Reading a nanobody interface on a DNA ligase BRCT domain

The nanobody covers a mixed surface on the BRCT domain of DNA ligase from Mycoplasma capricolum subsp. capricolum: a hydrophobic patch, the loops nearby, and a helix rich in acidic and amide side chains. Every structure and every effect on binding here is computed by a predictive model, and none is measured.

Target sequence: NSDSIIANKTFVITGTLTRPREEFKTLIENNAGKISGSISKQTDYLLAGNNVGSKLEKAKKLGVIIIDEQQFFDLLKSEKG

Starting nanobody: QVQLQESGGGLVQAGGSLRLSCAASGSNFRLSSSGWYRQAPGKQRELLASIGNYEAIMYADSVKDRFTISRDNAKNTVYLQINSLKPEDTAVYYCNSNHYIHEQISSFYWGQGTQVTVSS

Predicted complex (target, then binder):
């Protein structure tokens, strides 16, 4: 869905999520978002599950927005109106 | 039985402000990932603002200049300050939240809603 708020946004996924990571990757890509394996200044969101590691601190240092699973689903349900 | 209770709604003139509160009623419920939503008659419920487990705050574009979400962990309460109110803000406002116990995500709980009515 290219009208999604997450279109053209870059995500990094970390920690343990309630569903397989592949489901989140598919949801992101189906809404024209992008997945990266590493955090950079170009990362829009760190999607953080439980038991997060060093990526959390890196996101904080780089000013990357750290969202949880619920916030991710809220973004998916939201569209520019 | 756990319930969330919104309060702070009411009738207000356009341009006015209200502070909405969302608190848990029940034992041992600690608010964590939380959001504020609204629903006008005949419309779908829309997300207005959220504050996550890792404290990121997000706003819908339509309200980001006028609404402010906050959380007071000592009072176990989430607030929504809604300023510069317009008649189109008239709706029932809802909160939801989960809680974290030993890094497990619970079910999300919804409040019953508080009416906000903005007169011209």
């Amino acid at each position: 869905n290219s009208d999604s708020i997450i279109a053209n946004k870059t995500f990094v996924i970390t920690g343990t999520l309630t569903r397989p990571r592949e489901e989140f990757k598919t949801l992101i890509e189906n809404n024209a978002g992008k997945i990266s394996g590493s955090i950079s200044k170009q990362t829009d969101y760190l999607l953080a599950g439980n038991n997060v590691g060093s990526k959390l601190e890196k996101a904080k240092k780089l000013g990357v927005i750290i969202i949880d699973e619920q916030q991710f689903f809220d973004l998916l349900k939201s569209e520019k109106g | 039985q756990v319930q969330l209770q919104e309060s702070g709604g009411g009738l207000v003139q356009a341009g006015g402000s209200l502070r909405l509160s969302c608190a848990a009623s029940g034992s041992n419920f600690r608010l964590s990932s939380s959001g504020w939503y609204r629903q006008a008659p005949g419309k779908q419920r829309e997300l207005l603002a959220s504050i996550g487990n890792y404290e990121a705050i997000m706003y819908a574009d339509s309200v980001k200049d006028r609404f402010t979400i906050s959380r007071d962990n000592a009072k176990n309460t989430v607030y929504l300050q809604i300023n510069s109110l317009k008649p189109e803000d008239t709706a029932v406002y809802y909160c939801n939240s989960n809680h974290y116990i030993h890094e497990q995500i619970s079910s999300f709980y919804w409040g019953q809603g508080t009416q906000v009515t903005v007169s011209s």

Numbering runs sequentially along each chain. Every change is made in the nanobody, on the best design so far, called the baseline.

What happens when F108→I replaces a CDR3 ring that rests against target Q70? Predicted binding is about the same, and the baseline stays. Isoleucine only grazes Q70, suggesting that the ring's packing adds little.

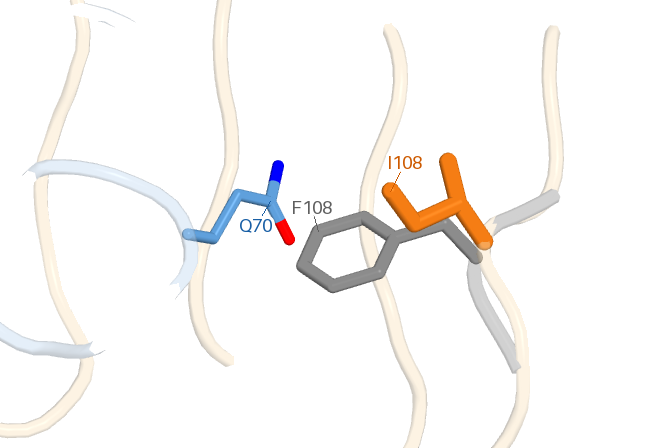
F108→I beside target Q70, with the old side chain gray, the new one orange and the target blue. These views use one predicted model apiece and draw its polar contacts as dashes; the text goes by what most predictions agree on, which may be fewer bonds.

In CDR2, N53 lies against target D68 and bonds to it through its backbone, Y54 covers the target's hydrophobic patch, and M58 meets target Q71 and L75. How does N53→S/Y54→G/M58→R fare? The mutant is a poorer predicted binder. It cannot be placed reliably on the target; lost hydrophobic contact is a plausible cause, though no single change can be blamed.

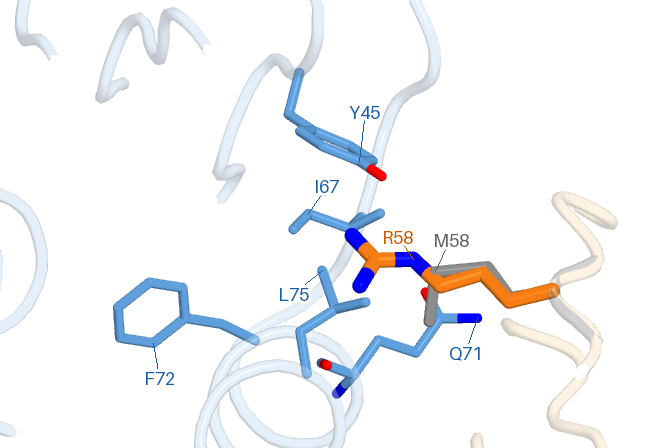
M58→R, overlaid on the baseline pose, near target I67, Q71 and L75.

What about S33→R/Y54→R/F108→L, which alters a CDR1 serine hydrogen-bonded to target D68 and the rings on the target's patch and Q70? The calculation strongly disfavors it. No dependable pose emerges, perhaps because arginine brings charge to a hydrophobic site or crowds the serine's place.

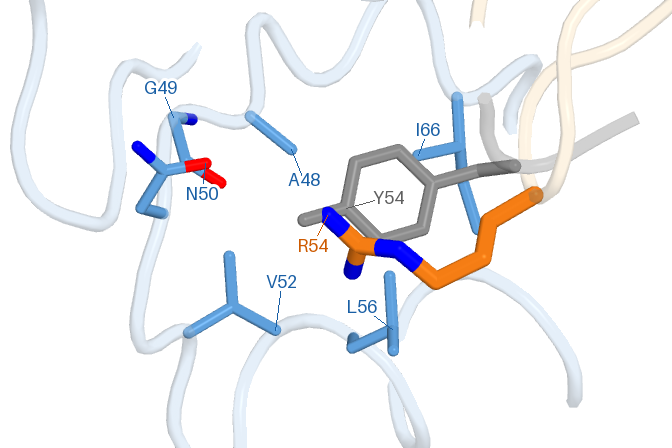
Y54→R, overlaid on the baseline pose, among target A48, V52, L56 and I66.

M58→Q/E103→Q/I105→H changes the methionine on target Q71 and L75, plus two CDR3 residues that brush target N50. Does it help? It is predicted to impair binding. The pose is uncertain, but polar glutamine may be a poor partner for L75.

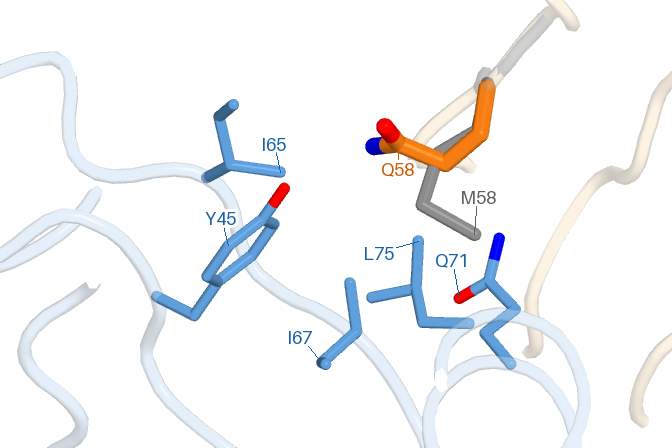
M58→Q near target I67, Q71 and L75.

What does S33→D alone do in place of the serine bonded to target D68? It is expected to reduce affinity sharply. Although the model settles on no pose, repulsion between neighboring carboxylates is a likely reason.

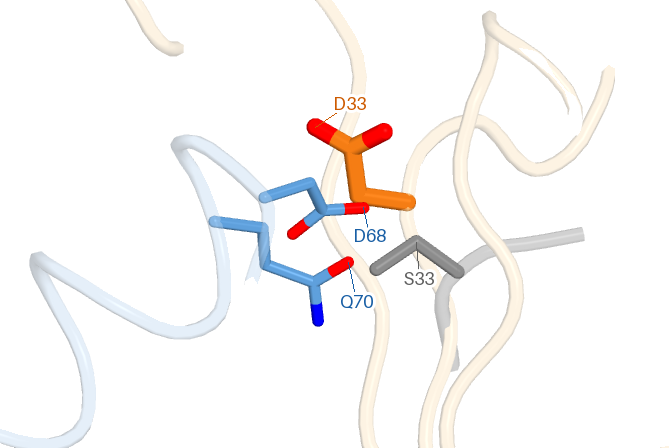
S33→D beside target D68 and Q70.

Binder G52 makes only glancing contact with target D68 and Q71. How is G52→D received? This mutant is far inferior by the score and has no reliable placement. Aspartate probably adds bulk where space is short, along with negative charge near D68.

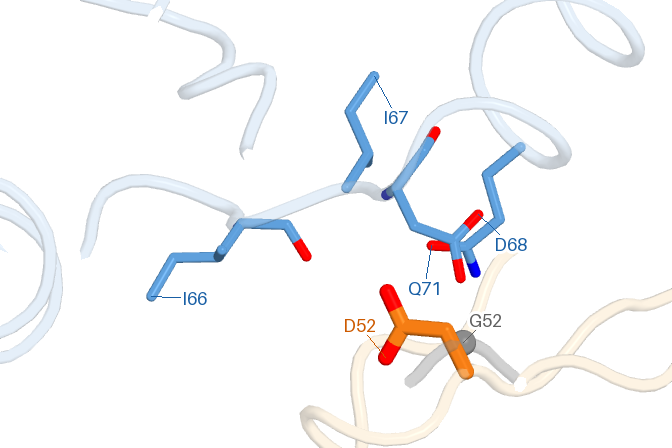
G52→D, overlaid on the baseline pose, near target D68 and Q71.

Binder Y54 nestles against target A48, V52, L56 and I66 and hydrogen-bonds to the backbone of target G49. What follows from Y54→N? The result is a much poorer predicted binder, with no trustworthy pose. Asparagine can form hydrogen bonds but is presumably too small and polar to cover the patch.

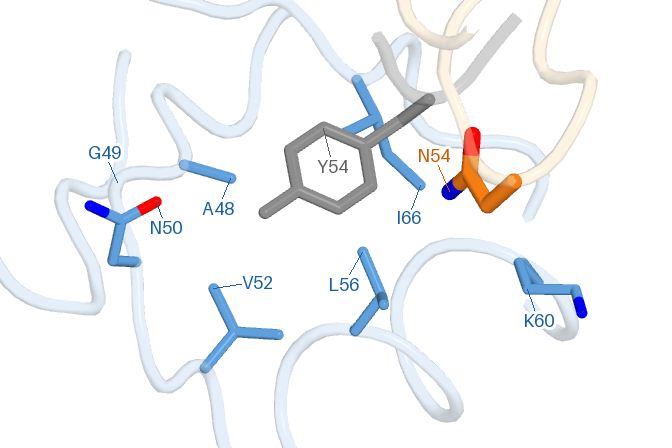
Y54→N among target A48, G49, V52, L56 and I66.

And Y54→F, which removes only the hydroxyl bonded to target G49? The calculation is about neutral, so tyrosine stays. Phenylalanine loses the hydrogen bond but covers the same hydrophobic residues. Set beside the asparagine result, this suggests that the ring does most of the work.

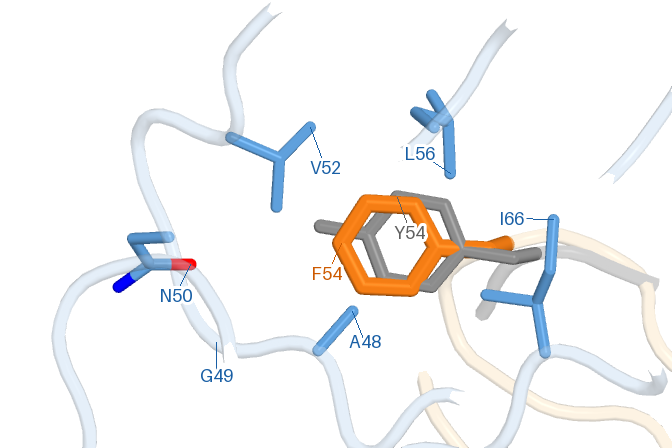
Y54→F among target A48, G49, V52, L56 and I66.

Binder S33 and N53 hydrogen-bond to target D68, while G52 skims it. What comes of S33→F/G52→E/N53→G? Binding is predicted to be severely impaired. With no firm pose to inspect, a lost serine bond, crowding and charge repulsion all remain possible causes.

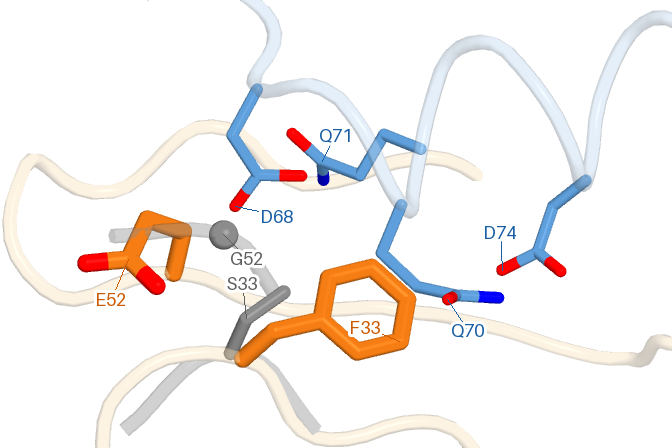
S33→F/G52→E, overlaid on the baseline pose, near target D68, Q70 and Q71.

Binder L31 and Q104 have no stable target contact, and F108 leans on target Q70. Where does L31→E/Q104→G/F108→Q lead? It is strongly favored by the calculation and replaces the starting design as the baseline. E31 still makes no steady contact, G104 grazes target L17 and T18, and Q108 grazes Q70, which explains little. However, the unchanged binder Y100 gains packing against target D68 and E69 and a hydrogen bond to the Q70 backbone. CDR3 may have settled differently, though the credit cannot be assigned to one change.

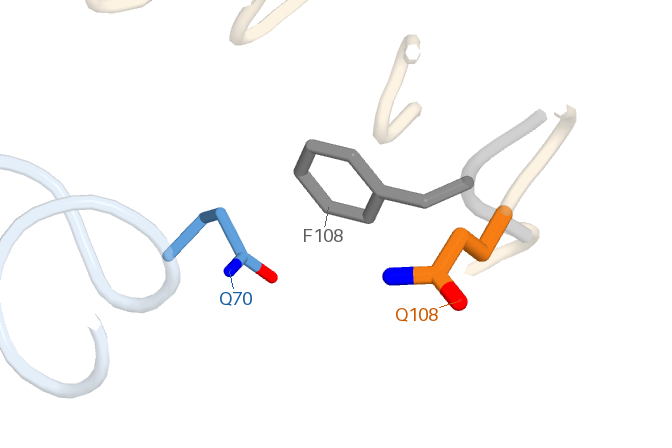
F108→Q beside target Q70.

What if G104→R puts a long side chain where the new glycine lightly meets target L17 and T18? This is expected to enhance affinity, and the mutant becomes the baseline. Arginine lies against target T16 and hydrogen-bonds to the L17 backbone, plausibly anchoring CDR3. Meanwhile binder Y100 trades its recently gained contacts for packing against target G49 and N50 and a bond to the N50 backbone.

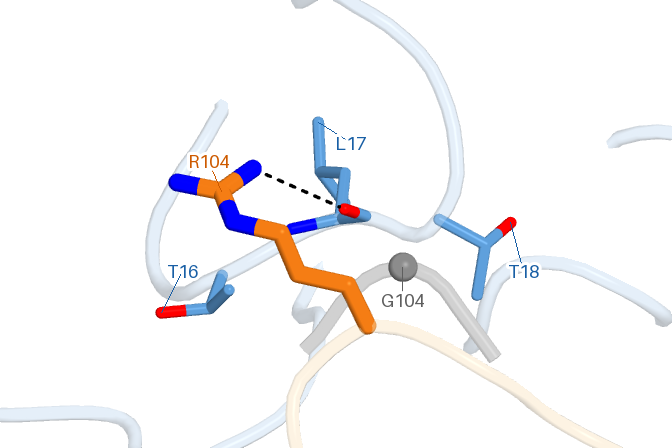
G104→R beside target T16, L17 and T18.

Next door, binder E103 now rests on target T16, and its backbone bonds to target N50. How does E103→R compare? It is a far poorer predicted binder. The arginine only brushes target T16, L17, T18 and N50, and binder Y100 shifts from target G49 and N50 toward E69 and Q70. Adjacent positive charges may unsettle the loop.

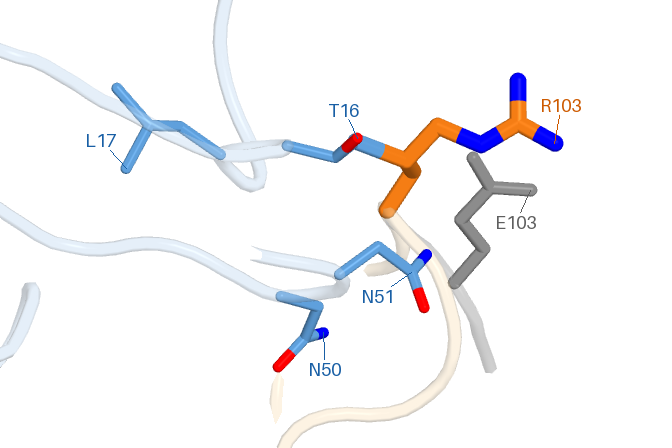
E103→R near target T16, L17 and N50.

Binder Y100 contacts target T18, G49, N50 and E69, while M58 meets target Q71 and L75 and I105 grazes T18. What is the effect of M58→F/Y100→T/I105→S? By the score, the mutant is greatly inferior. F58 keeps only L75, T100 scarcely reaches N50, and S105 still grazes T18. Framework Y37 also loses its packing against target D74. Removing the tyrosine may matter most, but this mutant does not isolate it.

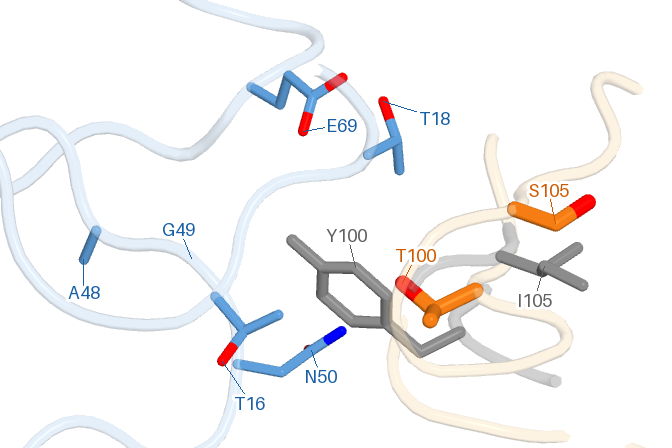
Y100→T/I105→S near target T18, G49, N50 and E69.

How about Y100→L/I105→H/S106→D, replacing that same tyrosine and two residues at the fringe of target T18? A large loss of affinity is predicted. L100 hardly meets T18, and H105 and D106 have no lasting contact. Binder S33 and N98 gain contacts with target Q70, apparently too little to offset the loss of the tyrosine's contacts, those of binder E103, and the packing of binder Y37.

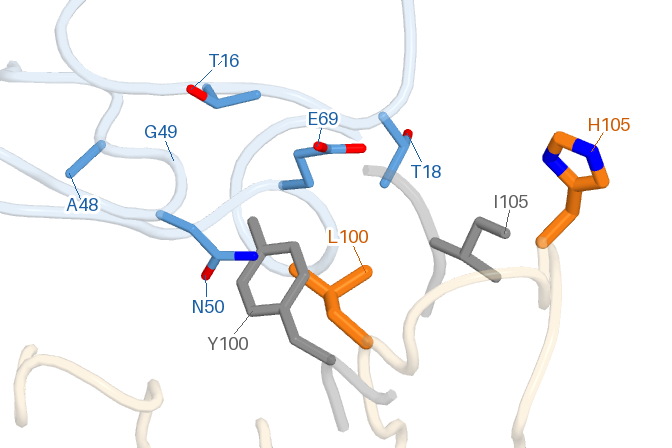
Y100→L/I105→H near target T18, G49, N50 and E69.

Does M58→L make a difference where methionine lies across target Q71 and L75? Predicted binding hardly moves, and the baseline keeps methionine. Leucine touches both residues, so a similar aliphatic side chain seems sufficient. Binder Y100 again shifts toward target E69 and Q70, suggesting that this shift alone need not be costly.

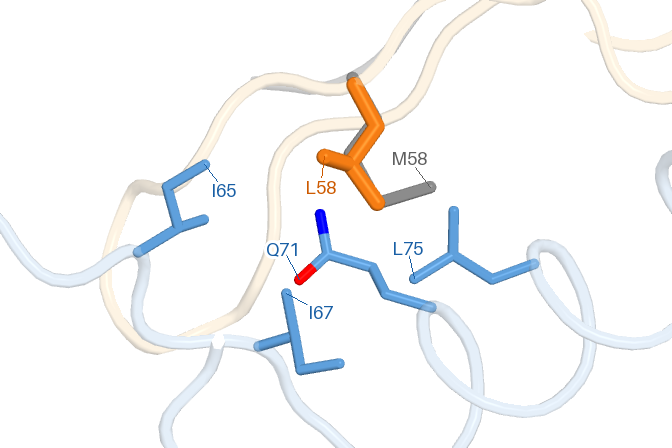
M58→L near target I67, Q71 and L75.

Binder I51 and G52 both skim target Q71, G52 also skims target D68, and Y100 spans the target's loops and E69. What does I51→V/G52→S/Y100→R bring? The calculation heavily disfavors it and finds no convincing pose. Crowding at binder position 52 or loss of the tyrosine could be responsible.

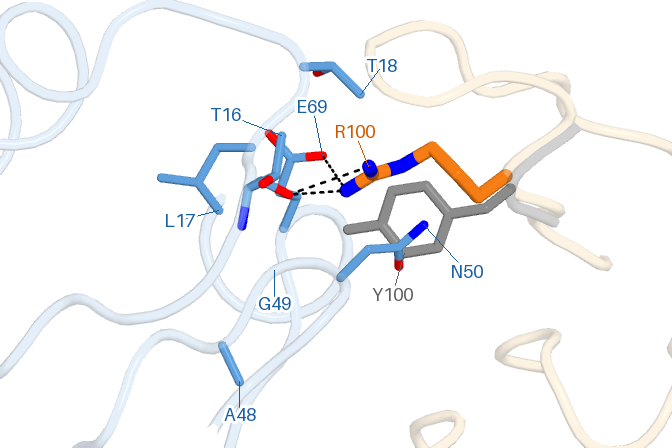
Y100→R near target T18, G49, N50 and E69.

What happens with Y100→F alone, where tyrosine hydrogen-bonds to target E69 and the N50 backbone? It is predicted to impair binding greatly. Phenylalanine retains only a faint contact with N50, and binder Y37 loses its packing against target D74. Unlike the hydroxyl of binder Y54, this one appears to hold its ring in place.

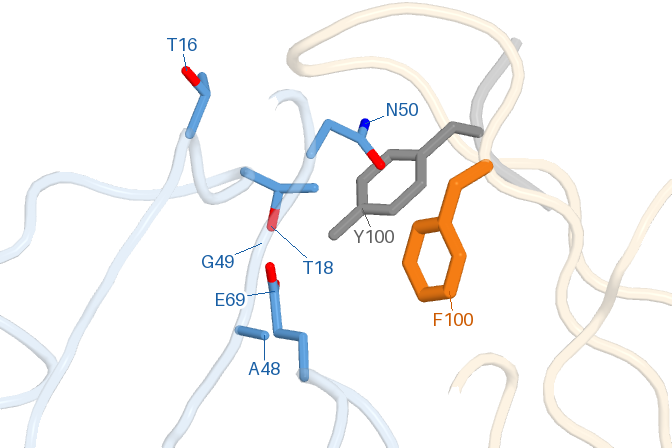
Y100→F near target T18, G49, N50 and E69.

The best design overall carries L31→E/Q104→R/F108→Q relative to the start. It is a far better predicted binder, and its interface is modelled with moderate confidence.

Final nanobody: QVQLQESGGGLVQAGGSLRLSCAASGSNFRESSSGWYRQAPGKQRELLASIGNYEAIMYADSVKDRFTISRDNAKNTVYLQINSLKPEDTAVYYCNSNHYIHERISSQYWGQGTQVTVSS

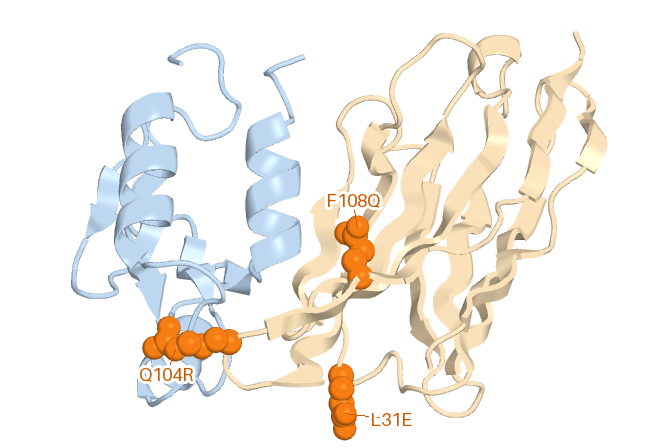
The final complex, with the target pale blue, the binder pale orange and the side chains that differ from the start as orange spheres.

On this target, the predictions favor an aromatic ring at binder position 54, tyrosine or phenylalanine, over target A48, V52, L56 and I66, and methionine or leucine at 58 against target Q71 and L75. Around target D68, they favor keeping the binder's small, uncharged S33 and G52. In CDR3 they prefer tyrosine at 100, hydroxyl included, glutamate over arginine at 103, and arginine at 104 reaching target T16 and L17. Position 108 seems more tolerant, with glutamine hydrogen-bonding to target Q70 in the final model. They disfavor acidic side chains beside target D68, a small polar residue on the hydrophobic patch, and every tested mutant that gives up the binder's Y100.